Client: A phenylalanine sits beside a glutamate on a helix of my target, an SIS domain-containing protein from Actinomycetes. What does a nanobody need to fit around it?

The target sequence is: MKAASADTPALRYDDRLRRRSSAELLRGQLVTAERTNVLAALTSIDTDPAVLAAAVSLVAARRRTVVGVGRSHIHAQLFEHSLRAALGGVTVLGVDLEESVDALTDFGSTDCLVAFSFRRYRGHTISVAEIAARAGASVVAITDAAESPIAEFASSVIVVPTEGGSHLDSPTSITLVGHVLSTLASARAKGARRRLGARELLEEQLLDYTVRPSQGDA

The starting nanobody is: DVQLVESGGGLVQPGGSLRLSCAASGRTDGTLSIGWFRQAPGKAREFVVAINKAGYTFDAVSLEGRFTISRDNAKNTVYLQINSLRPEDTAVYYCASRDRVGGGVIFQPEAYAYWGQGTLVTVSS

Consultant: Every structure and binding change here is a computer prediction, with no laboratory measurement behind it. Numbering runs sequentially along each chain, without an antibody scheme. Your pair is target F153 and E152, and the binder approaches them with its CDR2 and CDR3 loops. Each variant is compared with the parent sequence, meaning the best design up to that point.

Client: What does N52D do in the binder's CDR2?

Consultant: It brings a large predicted loss. Binder N52 rests against target E152 and hydrogen-bonds to it and to the backbone of target E147. With aspartate, no reliable binding pose emerges. The likely reason is that an amide able to donate hydrogen bonds becomes a negative charge beside two glutamates.

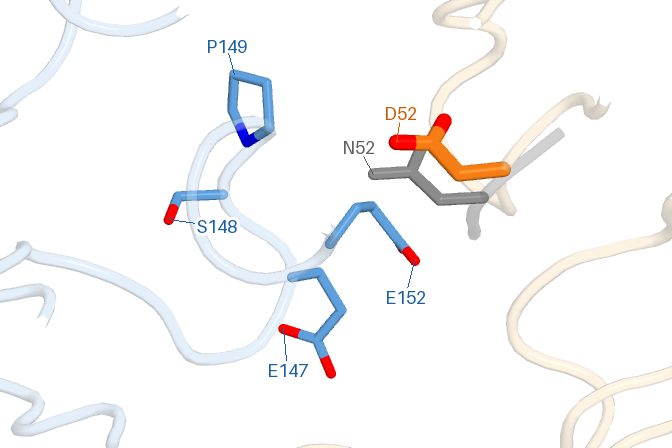
Binder N52D near target E147, S148, P149 and E152, with the old side chain gray, the new one orange and target residues blue. Dashes in these pictures mark polar contacts in a single prediction; the text follows the consensus of the predictions, so the two can differ.

Client: How about Y56R+G104H, spanning CDR2 and CDR3?

Consultant: It ranks about the same, so the parent sequence stays. Binder R56 trades the tyrosine's packing on target Y121 and P149 for a salt bridge to E130, while H104, like the glycine, only grazes the target. Binder V101 and G103 pick up contacts, but N52 and A54 let go of target E147, and binder F58 leaves target P149. These changes may simply cancel.

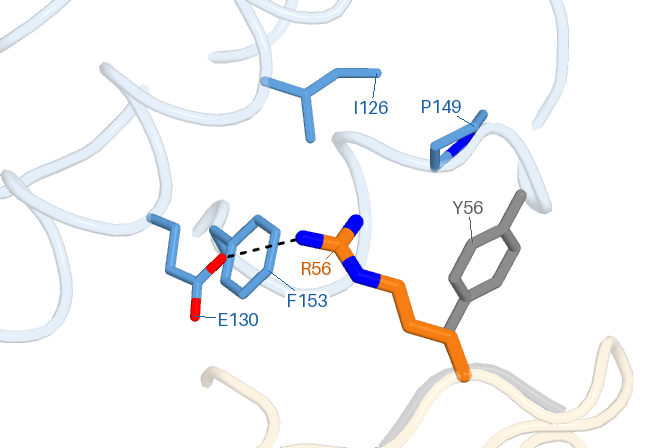
Binder Y56R with target I126, E130, P149 and F153, the old binder overlaid on the new pose.

Client: And F107Y, in CDR3?

Consultant: That ranks worse. Binder F107 nestles against target A133, R134 and F153, and the tyrosine variant cannot be placed with confidence. Its extra hydroxyl may lack room or a hydrogen-bonding partner in that largely nonpolar spot.

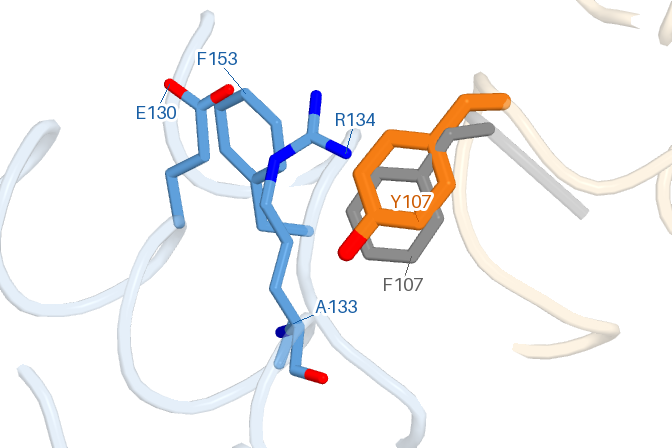
Binder F107Y beside target E130, A133, R134 and F153.

Client: What happens with F58Y+I106K?

Consultant: The predicted loss is large, and the pose becomes uncertain. In the parent sequence, F58 of CDR2 covers target P149, E152 and F153. I106 of CDR3 packs against the latter two and makes a backbone-to-backbone hydrogen bond with E152. Both substitutions bring polar groups toward the target's aromatic ring, a plausible cost, though their effects cannot be separated.

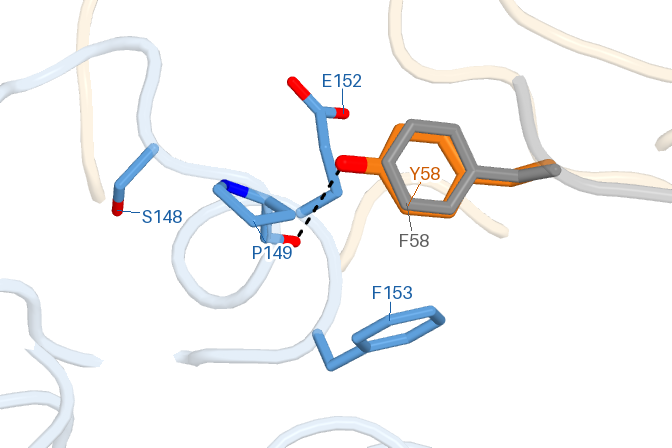
Binder F58Y beside target S148, P149, E152 and F153.

Client: And F58L by itself?

Consultant: It ranks worse, with no dependable pose. Leucine keeps the position hydrophobic, so the size or flat face of phenylalanine probably matters for spanning target P149, E152 and F153.

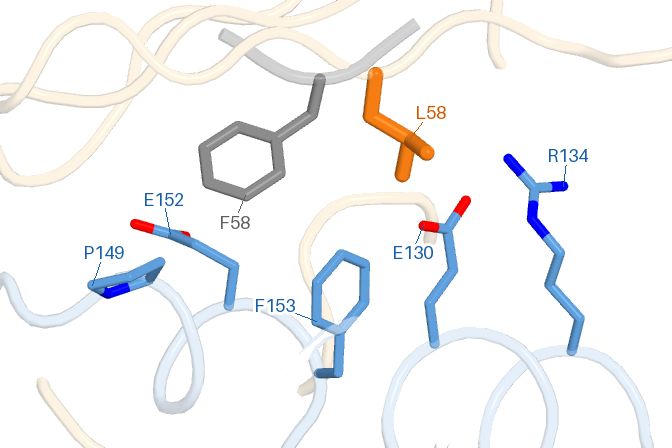
Binder F58L with target E130, R134, P149, E152 and F153.

Client: How does N52E fare?

Consultant: It ranks far worse. No trustworthy pose replaces the one in which the asparagine hydrogen-bonds to target E147 and E152. Glutamate reaches farther than aspartate yet fares similarly, which suggests that the trouble lies in their shared charge and lack of a donor.

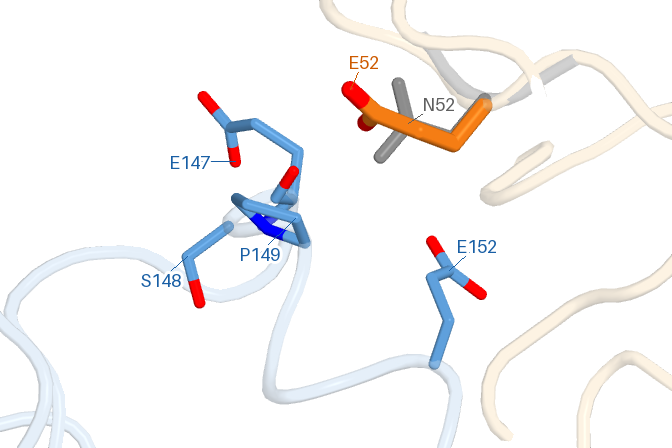
Binder N52E overlaid on the parent's pose, with target E147, S148, P149 and E152.

Client: What about K53R+I106V?

Consultant: This is a predicted gain, and it becomes the parent sequence. In CDR2, K53 only brushes target E147, whereas R53 forms a salt bridge with it, perhaps helped by arginine's longer reach and broad charged end. Binder V106 keeps the isoleucine's backbone bond to target E152 and its packing on E152 and F153. The salt bridge is the visible difference, but neither substitution is assessed alone.

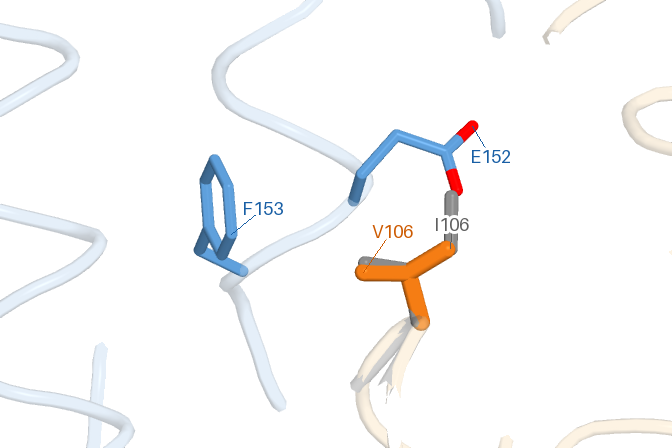
Binder I106V against target E152 and F153.

Client: On that background, what does V106W+F107V do?

Consultant: It gives a large predicted loss and no convincing pose. Binder V106 and F107 both press on target F153, with F107 also reaching A133 and R134. Tryptophan may crowd the first position, valine may underfill the second, or both.

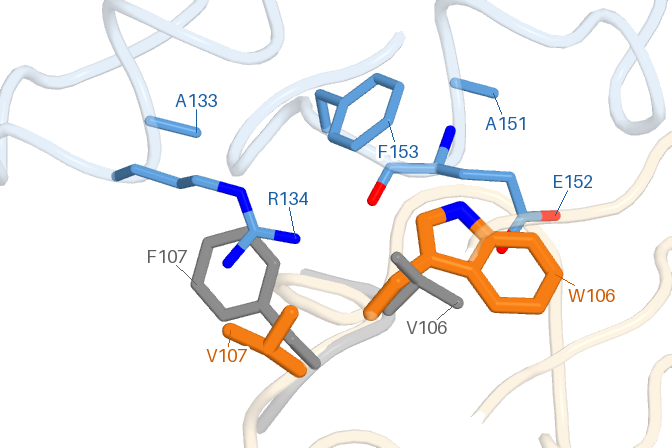
Binder V106W+F107V overlaid on the parent's pose, with target A133, R134, A151, E152 and F153.

Client: And F107L alone?

Consultant: That ranks far worse, leaving the binder's placement unresolved. Leucine presumably cannot reproduce the ring's fit against target A133, R134 and F153. Taken with the tyrosine variant, this points to a preference for an aromatic ring without a polar tip.

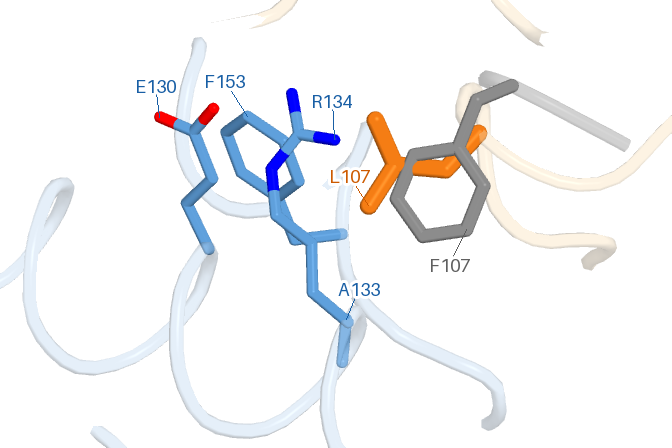
Binder F107L beside target E130, A133, R134 and F153.

Client: What comes of A54D+V105S+A113D?

Consultant: It ranks better, and all three are carried forward. In CDR2, D54 gives up the alanine's contact with target E147. In CDR3, S105 still touches target F153 but drops the valine's packing on A154, and position 113 has no lasting contact either way. Elsewhere, binder D59 gains a backbone hydrogen bond to target R134, and binder F107 reaches target E130. Binder N52 loses its bond to target E147, and binder Y56 leaves target Y121 and P149. The binder seems to settle toward the helix carrying R134, though no single substitution can take the credit.

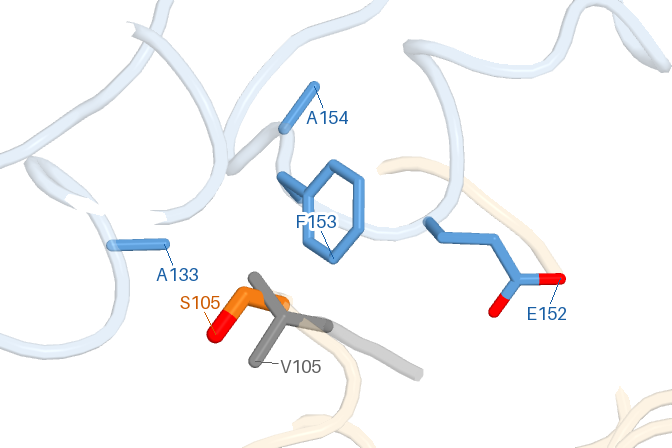
Binder V105S with target A133, E152, F153 and A154.

Client: How does S105G+V106R compare?

Consultant: It ranks far worse, with no reliable pose to inspect. Both original residues lie against target F153, and binder V106 supplies the backbone bond to target E152. Glycine might loosen this stretch of loop, while arginine puts a long, charged group where a compact nonpolar one fits.

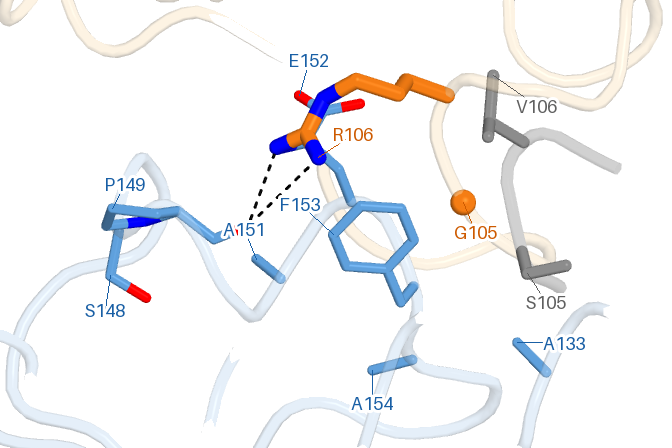
Binder S105G+V106R with target residues including A133, E152, F153 and A154.

Client: And G102Q+S105A, both in CDR3?

Consultant: The result is a large predicted loss. Binder G102 only skims target residues A154 to V157, whereas Q102 packs against V157 and hydrogen-bonds to its backbone. Binder A105 stays on target F153 and adds a backbone bond with A154. These contacts do not explain the loss, and they show that a busier interface can still rank worse.

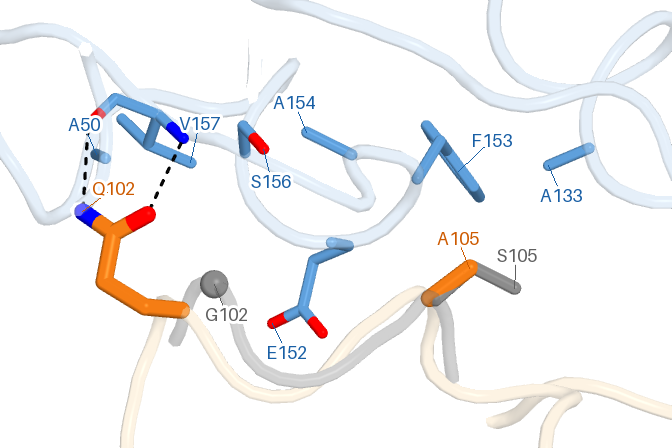
Binder G102Q+S105A with target residues including F153, A154, S156 and V157.

Client: What does I34M do in CDR1?

Consultant: The ranking is essentially unchanged, so the parent sequence keeps I34. Neither side chain makes steady contact with the target, consistent with a neutral exchange of hydrophobic residues away from the interface.

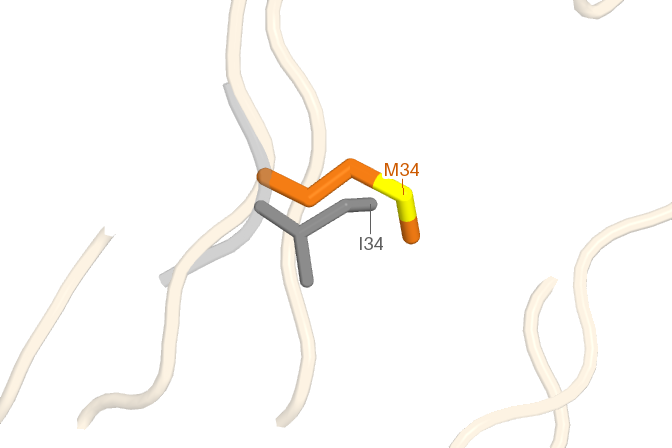
Binder I34M, with no target residue near enough to draw.

Client: What about N52E+S105K?

Consultant: It ranks far worse, and its pose is in doubt. In the parent sequence, N52 hydrogen-bonds to target E152 and S105 sits against target F153. N52E is costly alone on the starting background and may suffice here, so the lysine's share is unknown.

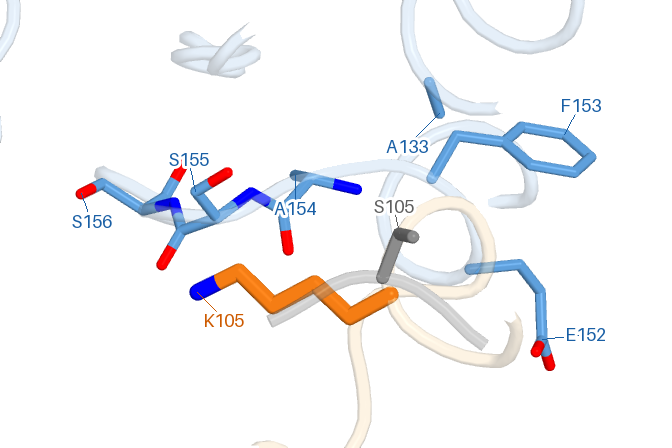
Binder S105K overlaid on the parent's pose, with target residues including E152, F153 and A154.

Client: And S105I on its own?

Consultant: A large loss is predicted, with no credible pose. Serine fits against target F153, as valine does in earlier designs, so hydrophobicity or branching alone is an unlikely cause. Isoleucine may just be too large for the space in the current arrangement.

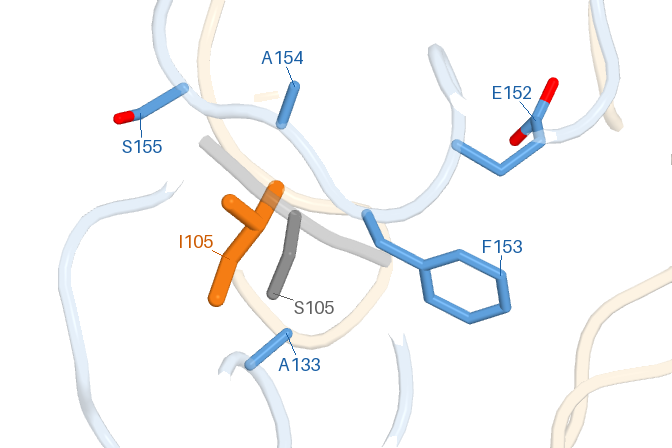
Binder S105I with target A133, E152, F153, A154 and S155.

Client: How does L32Y, in CDR1, turn out?

Consultant: It yields a predicted gain and joins the parent sequence. Binder L32 has no stable target contact, but Y32 lies against target E147 and E152 and hydrogen-bonds to E152. Tyrosine seems to suit this acidic patch because its ring spans the gap and its hydroxyl can donate to a carboxylate. Around it, binder R53 regains a steady salt bridge to target E147, binder V101 moves from target V157 onto both glutamates, and binder N52 loses its bond to target E152.

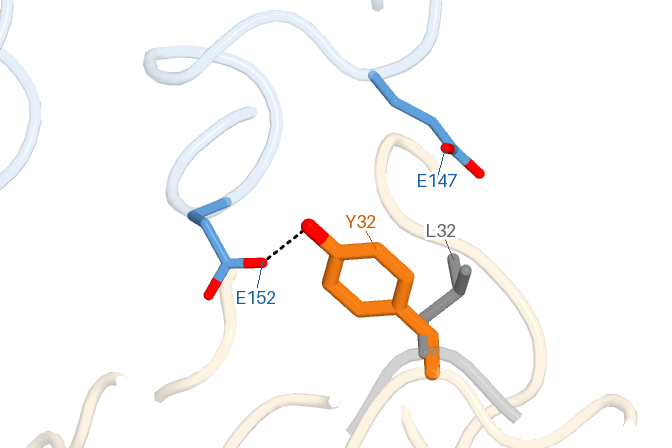
Binder L32Y beside target E147 and E152.

Client: What does G102R do?

Consultant: It ranks far worse. Binder G102 lightly touches target A151 and the stretch from A154 to V157, while R102 finds no lasting partner. Binder R53 and V101 lose target E147, although binder R100 picks up a salt bridge to it and binder S105 gains a backbone bond with target A154. A long side chain here may force the loop into a less favorable shape, which could also apply to the glutamine variant.

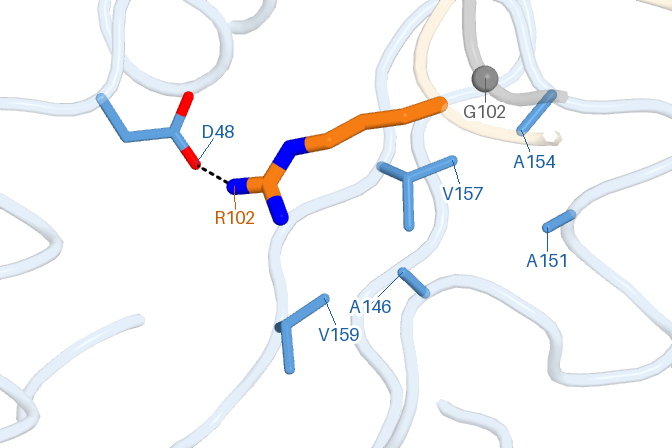
Binder G102R with target D48, A146, A151, A154, V157 and V159.

Client: Which design comes out best overall?

Consultant: The one carrying L32Y+K53R+A54D+V105S+I106V+A113D. It ranks far better than the start, and its interface is predicted with confidence.

Its sequence is: DVQLVESGGGLVQPGGSLRLSCAASGRTDGTYSIGWFRQAPGKAREFVVAINRDGYTFDAVSLEGRFTISRDNAKNTVYLQINSLRPEDTAVYYCASRDRVGGGSVFQPEAYDYWGQGTLVTVSS

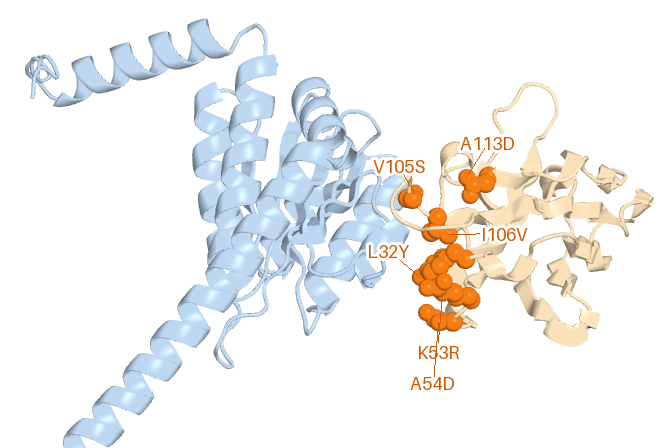
The whole final complex, with the target pale blue, the binder pale orange and side chains that differ from the start as orange spheres.

Client: So what does this target want from a binder?

Consultant: The predictions favor a close, mostly nonpolar fit around target F153. That means phenylalanine at binder positions 58 and 107, a small residue such as serine at 105, and a compact hydrophobic one such as valine at 106. Backbone hydrogen bonds support this patch, joining binder V106, G104 and D59 to target E152, A154 and R134, respectively.

At target E147 and E152, they favor hydrogen-bond donors and well-placed positive charge. Binder Y32, the only gain traced to a single substitution, touches both, while binder R53 pairs with E147 and binder R98 with E152.

They disfavor acidic residues at binder position 52, leucine at 58 or 107, tyrosine at 107, isoleucine at 105 and arginine at 102, where glycine looks safest. Bulky or charged residues at 106 also look risky, though that evidence comes only from combined substitutions.